Fitting a minibinder to a TerB family protein

I'd like to begin with a phenylalanine, the very last residue of our target, a TerB family tellurite resistance protein from Bacteroidales. It sat on a loop beside a largely helical site, and facing that site we had an 89-residue, three-helix minibinder. Every structure and outcome you'll hear about was computed, and none was measured.

Here is the target: MNTDIKNLAAVLATVVWADGVYDEAEKVAVEEIAEALELDNAELTAAVEAALGEVENMNEEQVNEYILNNSAEIDEEEAEIVFEAALQIAIVDGVLGTEEVDNLLAVASALGIDDARAVLLIIDLAKEEEELELAF

And here is the starting binder: SKLEIKIRMIMRFMRALIEAVRIELKEMEEEGGDEEEERETLEFLYELLEYHKEIAEDIIENFPKFREDFEEIKDDFDELMEIIDERLN

Backbone model:
């Protein structure tokens, strides 16, 4: 994949920021993403943790700007791959709620994915994940 | 207000959902495929639309400011649910 690991990590970190929790489940999800995308796990994990440090004290407007700046570096051809990685983080606790969906739509917009396409990707995943609780 | 911001976010999502379902239905019609898998998808979409239609109805009833917007959304949900129901039966 051509996307810089730092830009990918930034997008993933904003999804974690929206949930407000970076526990073992989120860390395992990051490891699974690194494996699936054939990225160095230690490198991706370190980049995500650095990005979490950057966004830790940001307000919503600052996080939206952070998403835009990092997403601008992501090729249109890789936008959906990055979005699907973000989606995997969002569902890690088995519940997809309104806060996660709102943040996913902001990420999608920053990646150049329109709302309808983003929702289509979300419902395609939700259809396949029998244990996922939809609270949106 | 915080509640009005939340209702506007729900509105954005519901409009996106309506368009996403239209895209899915069009793709299913054009591509065909396994009949049982198609039926399972249609049933999933119907239940998802029904769930959100009930939320839209609650908003119409309780928030007159948003009534006109959510009446349009409800009509779109009804249209899509009818299309799906006809394909299931």
């Amino acid at each position: 994949m051509n996307t810089d690991i730092k830009n990918l990590a930034a997008v993933l970190a904003t999804v974690v920021w929206a949930d407000g929790v970076y526990d073992e489940a989120e860390k395992v999800a990051v490891e699974e993403i690194a494996e699936a995308l054939e990225l160095d796990n230690a490198e991706l994990t370190a980049a995500v943790e650095a990005a979490l440090g950057e966004v830790e004290n940001m307000n919503e407007e600052q996080v939206n700007e952070y998403i835009l700046n990092n997403s601008a570096e992501i090729d249109e051809e890789e936008a959906e791959i990055v979005f699907e990685a973000a989606l995997q983080i969002a569902i890690v606790d088995g519940v997809l709620g309104t806060e996660e969906v709102d943040n996913l739509l902001a990420v999608a917009s920053a990646l150049g994915i329109d709302d309808a396409r983003a929702v289509l990707l979300i419902i395609d995943l939700a259809k396949e994940e029998e244990e996922l609780e939809l609270a949106f | 207000s915080k509640l009005e911001i939340k209702i506007r976010m729900i509105m954005r999502f519901m409009r996106a959902l309506i368009e996403a379902v239209r895209i899915e239905l069009k793709e299913m019609e054009e591509e065909g495929g396994d009949e049982e898998e198609e039926r399972e998808t249609l049933e999933f979409l119907y239940e998802l639309l029904e769930y959100h239609k009930e939320i839209a109805e609650d908003i119409i009833e309780n928030f007159p400011k948003f009534r006109e917007d959510f009446e349009e959304i409800k009509d779109d949900f009804d249209e899509l649910m009818e299309i799906i129901d006809e394909r299931l039966n």

At each step, a script made replacements in the baseline, meaning the best binder so far.

1. We began with A20->T + F44->Y. Binder A20, on helix 1, lay against target V119 and L120, while F44, on helix 2, rested on target A126 and K127. Due to these replacements, the predicted interaction was severely undermined. No reliable complex emerged. A branched threonine may have crowded the alanine's space, though the tyrosine could share the blame.

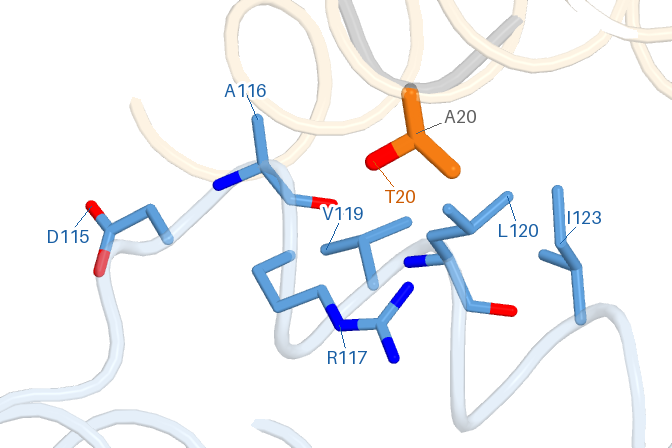
A20->T laid onto the baseline pose near V119 and L120, with the old side chain gray, the new one orange and target residues blue. Only one of the repeated predictions is pictured each time, with dashes for its possible hydrogen bonds; the text follows the consensus of the predictions, so the two can differ.

2. Next came A20->M + H52->W. The alanine touched target V119 and L120; the histidine, on helix 2, met that terminal phenylalanine, F136, and hydrogen-bonded to its backbone. Predicted binding by this variant trailed the baseline's badly. M20 traded target V119 for A116, and W52 kept the packing without the hydrogen bond. Extra bulk plausibly disturbed the fit, since binder E24 also left target L120.

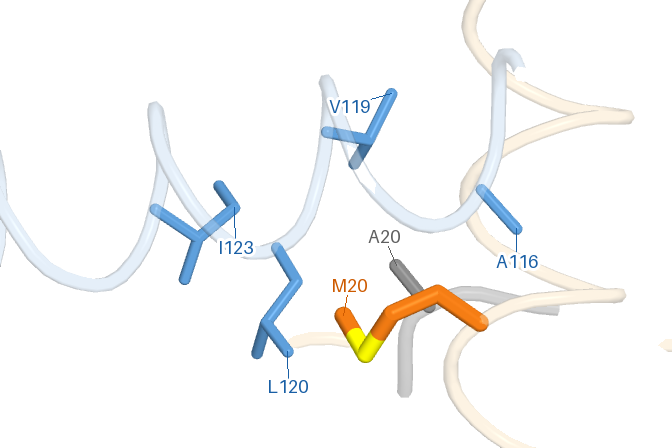
A20->M with target A116, V119, L120 and I123.

3. Then we had M9->P + H52->Y, where the methionine leaned on target D102 and the histidine held target F136. Should the binder carry both, the prediction went, its affinity would fall. P9 still reached D102, but Y52 only grazed target L134 and F136. Proline lacks the backbone NH that a helix uses, so it may have unsettled helix 1.

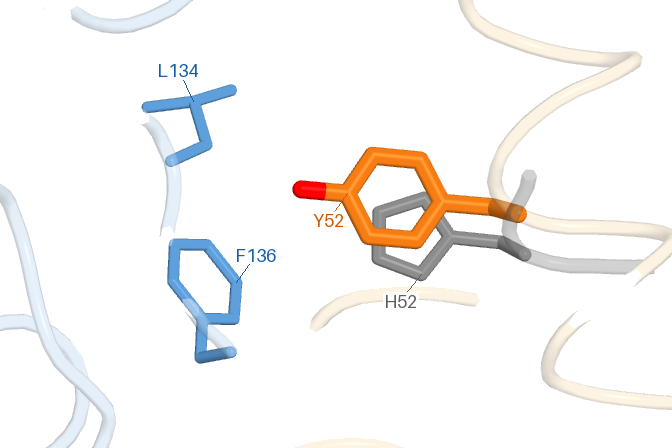
H52->Y beside target L134 and F136.

4. Consider R12->K + T41->N. The arginine formed a salt bridge with target D115, and the threonine a hydrogen bond with target K127. In this variant, the modelled interaction was weakened. Yet both new residues kept those same bonds, so the contacts offered no explanation.

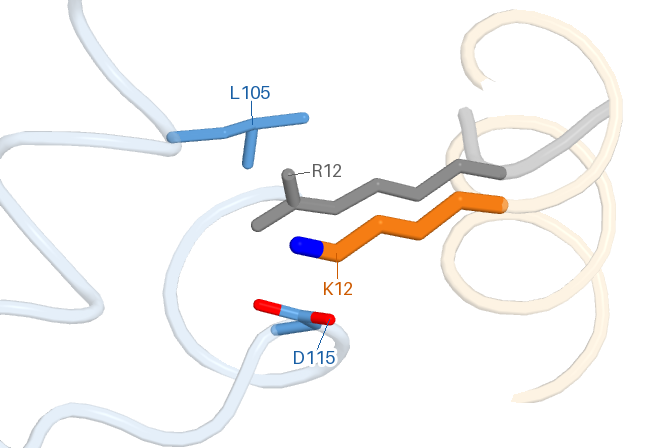
R12->K with target L105 and D115.

5. In A16->M + T41->Q, the alanine had been nestled against target D115 and V119, and the threonine bonded to target K127. Due to this pair, the computed interaction was deeply undermined. There was no trustworthy pose to inspect. I suspect methionine was too large for such a close approach, but the glutamine was never tested alone.

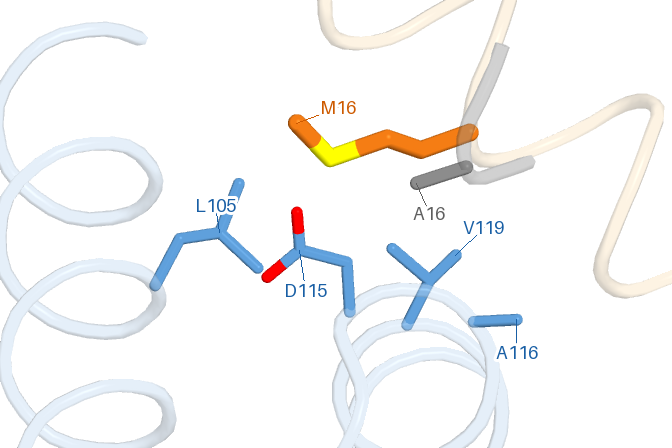
A16->M near target L105, D115, A116 and V119.

6. Now take K6->R + E19->F, both on helix 1. The lysine had no lasting partner, and the glutamate touched target A116. Predicted binding fell far behind that of the baseline. R6 gained a salt bridge with target D102, and F19 stayed on A116. Those contacts did not account for the loss: an attractive new bond was no guarantee of a better design.

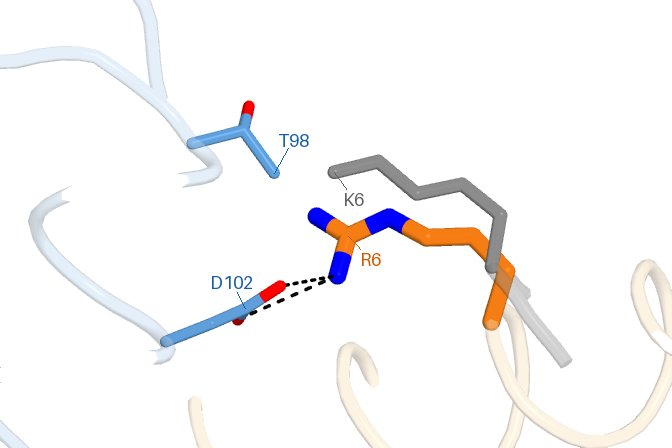
K6->R with target T98 and D102.

7. That brought us to M9->K + E24->R. The methionine lay on target D102; the glutamate lay on target L120, close to the similarly charged D124. With both replacements, affinity was expected to rise, and this became the baseline. K9 formed a salt bridge with target E60 and R24 with D124, each keeping its old packing. Positive charge likely suited these acidic patches, particularly where it turned repulsion into attraction.

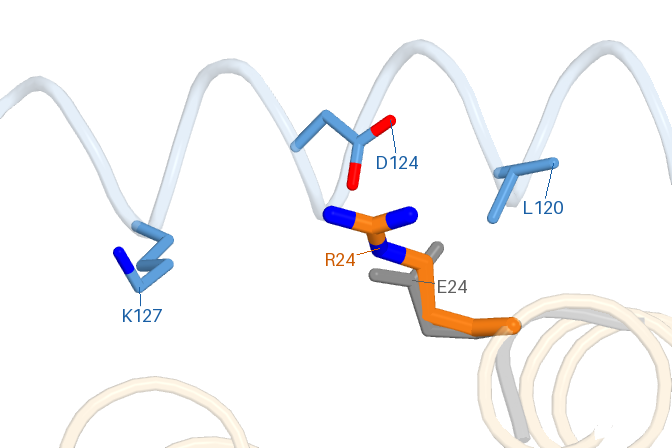
E24->R with target L120, D124 and K127.

8. We moved on to L17->R + E19->M. On helix 1, the leucine sat against target V119 and I123, and the glutamate against target A116. In this variant, the predicted interaction was greatly weakened. The complex could not be modelled with confidence. Pressing a charge onto those hydrophobic side chains seemed the likelier problem.

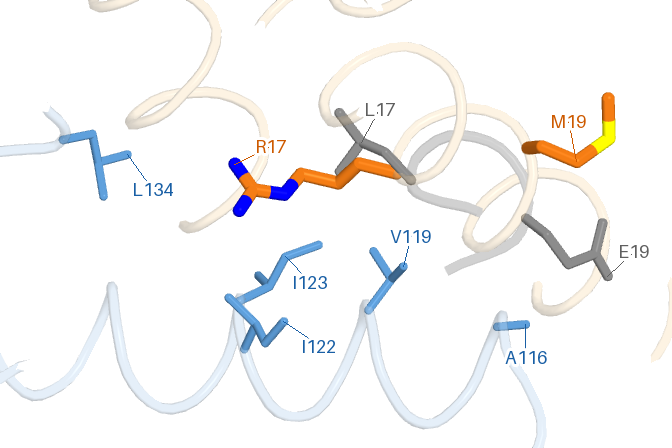
L17->R + E19->M near target A116, V119 and I123.

9. Next was H52->F + P64->E. The histidine touched and hydrogen-bonded to target F136, whereas the proline, in helix 3, had no steady partner. Due to these replacements, the modelled interaction was reinforced, and both were carried forward. F52 gave up the hydrogen bond but covered target L134 as well as F136. Binder K6 and I10 reached target T98, and K9 added a salt bridge with target E99. A nonpolar ring probably suited the loop, although E64, still making no contact, may have helped by steadying its helix.

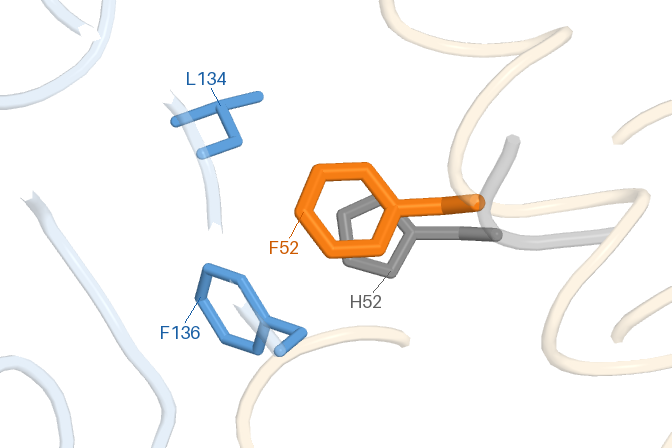
H52->F beside target L134 and F136.

10. Then came R12->K + F44->L. By now the arginine engaged target L105, S109 and D115, and the phenylalanine spanned target I123, A126 and K127. Predicted binding resembled the baseline's, so we kept the baseline. K12 retained only L105, and L44 only K127. Binder L45 picked up I123, perhaps compensating.

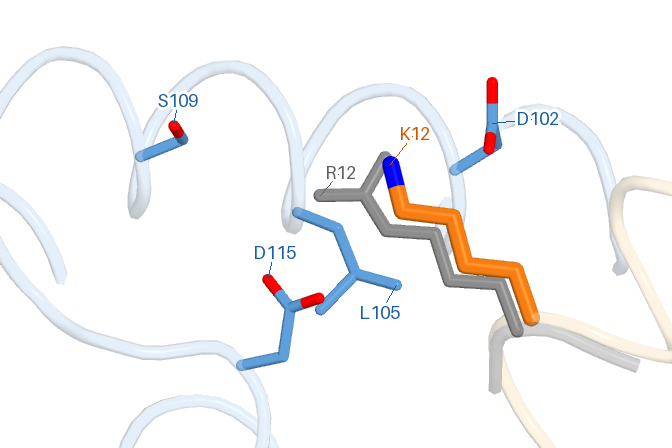
R12->K with target D102, L105, S109 and D115.

11. With L17->N + F52->P, the outgoing leucine had covered target V119 and I123, and the phenylalanine target L134 and F136. Should the binder carry these, its predicted affinity would drop steeply. No dependable arrangement was found. Either could have been responsible: asparagine put a polar group on a greasy patch, and proline removed an aromatic ring while threatening helix 2.

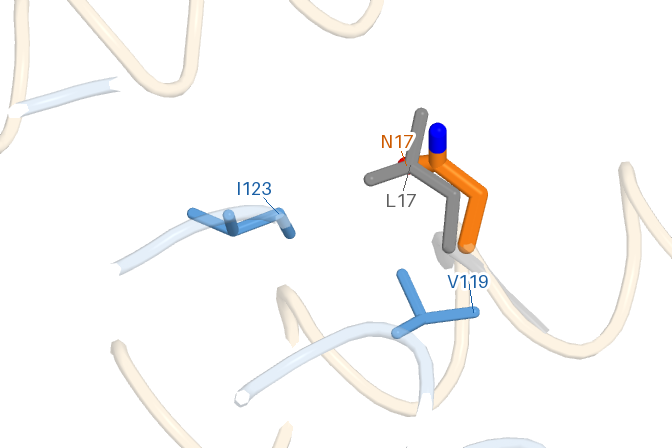
L17->N near target V119 and I123.

12. Now, E19->Q + L45->M. The glutamate rested on target A116, and the leucine, on helix 2, just brushed target I123. In this variant, the computed interaction was preserved, and the baseline stood. Q19 scarcely reached A116, and M45 had no consistent partner. These looked like peripheral positions that could absorb conservative replacements.

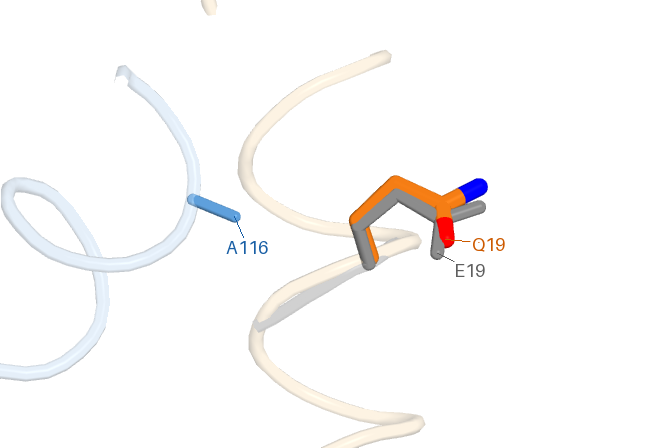
E19->Q beside target A116.

13. We then tried L17->E + E40->L. The leucine lay on target V119 and I123; the glutamate, on helix 2, skimmed target K127. Due to this pair, the predicted interaction was badly undermined. Again the pose was unresolved. Arginine, asparagine and glutamate at binder position 17 had now all accompanied large losses, suggesting a need for hydrophobicity, though each came with another replacement.

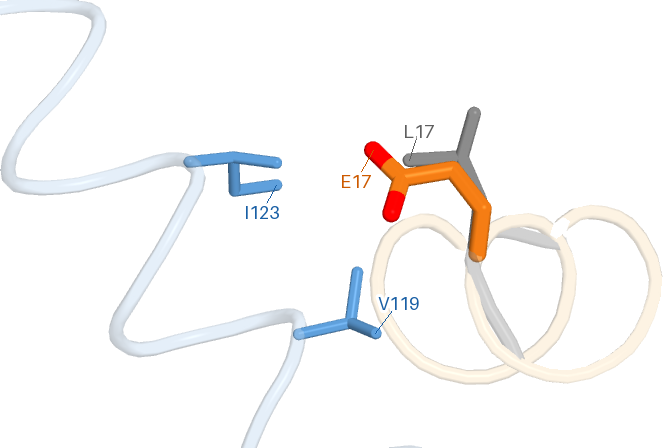
L17->E laid onto the baseline pose near target V119 and I123.

14. In E40->Y + I55->A, both old residues made only glancing contact from helix 2, with target K127 and F136 respectively. Modelled binding was much like the baseline's, and neither replacement was kept. Y40 lay along K127 and hydrogen-bonded to its backbone, while A55 and binder Y51 stopped packing against F136. Gains and losses may have cancelled.

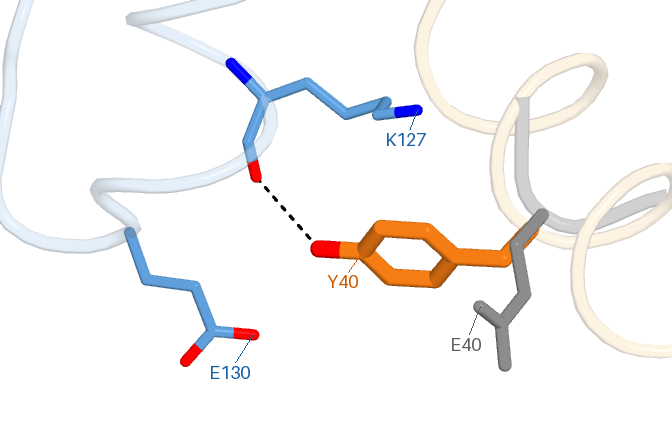
E40->Y with target K127 and E130.

15. Next came K9->M + D85->E. The lysine bridged to target E60 and E99 and touched D102; the aspartate, on helix 3, had no regular partner. With these, affinity was predicted to hold steady, leaving the baseline in place. M9 lay against target T98, E99 and D102, and E85 remained uninvolved. Packing could apparently stand in for the salt bridges, hinting that E24->R had mattered more in step 7.

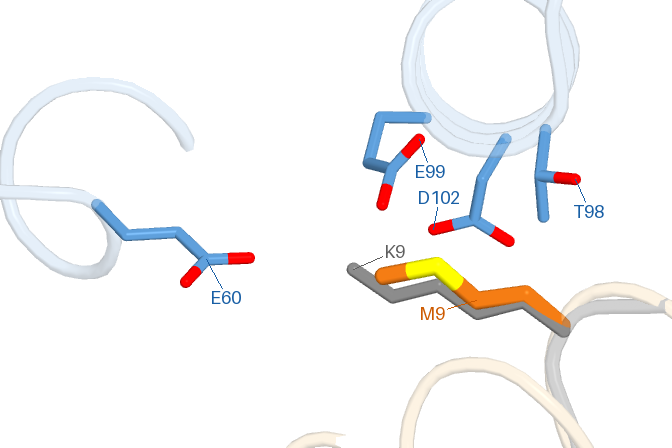
K9->M with target E60, T98, E99 and D102.

16. Take K9->D + F52->L, replacing that same lysine among the target's acids and the ring on target L134 and F136. In this variant, the predicted interaction was weakened. D9 put a negative charge beside target D102, and L52 reached only F136. Repulsion, reduced coverage of the loop, or both could explain it.

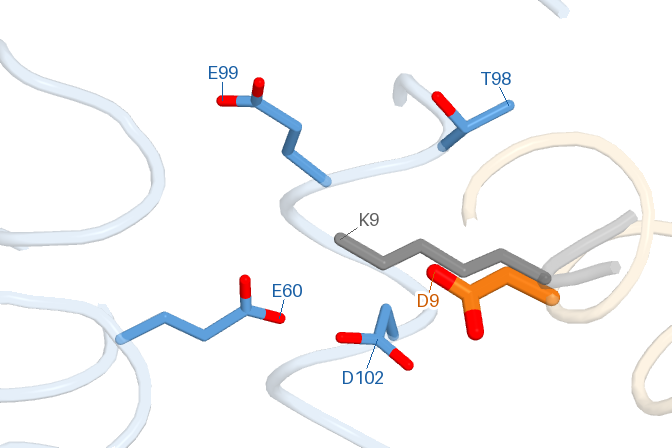
K9->D with target E60, T98, E99 and D102.

17. Then we had R12->E + I55->L. The arginine met target L105, S109 and D115, and the isoleucine grazed target F136. Under these replacements, the computed interaction was essentially undisturbed, and the baseline remained. E12 faced like charges at target D102 and D115, but L55 settled onto F136 and binder K9 bridged to D102. Those gains may have offset the repulsion, or the arginine mattered less than its contacts implied.

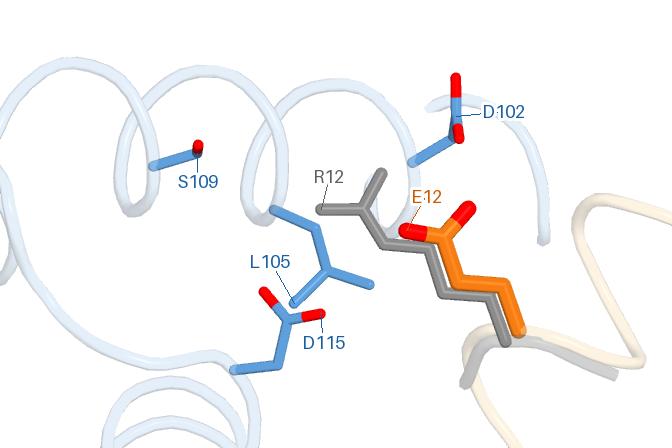
R12->E with target D102, L105, S109 and D115.

18. Consider F13->L + F52->Y. Binder F13, on helix 1, touched target V101, V119 and F136, while F52 covered target L134 and F136. Predicted binding trailed the baseline's by a wide margin. L13 lost V119, though it gained target T98 and L105. Y52 hydrogen-bonded to the backbone of L134, as binder Y51 lost its own bond there. The smaller leucine may have linked the hydrophobic surfaces less well, or the new hydroxyl may have displaced its neighbour.

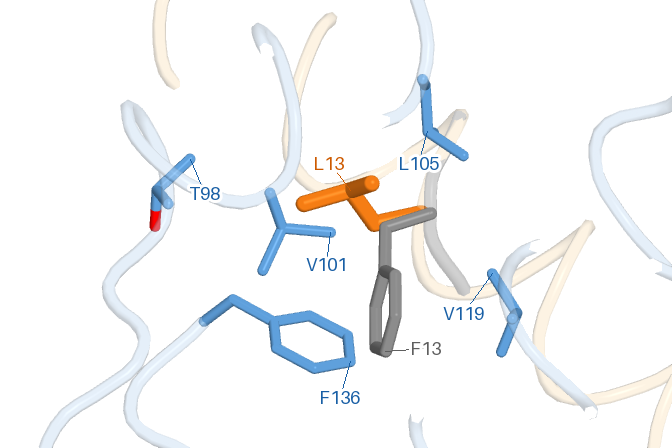
F13->L with target T98, V101, L105, V119 and F136.

The best design overall came from step 9 and carried M9->K + E24->R + H52->F + P64->E. It was predicted to bind far better than the start, with a confidently modelled interface.

Here is its sequence: SKLEIKIRKIMRFMRALIEAVRIRLKEMEEEGGDEEEERETLEFLYELLEYFKEIAEDIIENFEKFREDFEEIKDDFDELMEIIDERLN

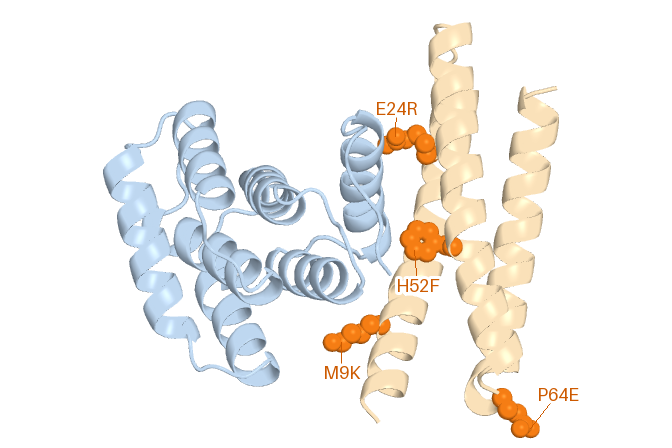
The final complex, with the target pale blue, the binder pale orange and side chains that differ from the start as orange spheres.

So what did this target want? Remembering that replacements always came in pairs, the predictions favored a hydrophobic centre: binder F13 and L17 over target V101, V119 and I123, flanked by small alanines at binder positions 16 and 20. At the terminal loop they favored binder F52 against target L134 and F136, with binder Y51 bonding to the backbone. Around the edge, they favored arginine at binder position 24 opposite target D124, and lysine or methionine at binder position 9. Binder positions 12, 44, 45 and 55 showed some latitude.

They argued against bulk at binder positions 16 and 20, polar or charged side chains at 17, an acid at 9, and proline within the contacting helices. And at binder position 52, beside the residue we began with, no alternative tried appeared in a design predicted to match the one with phenylalanine.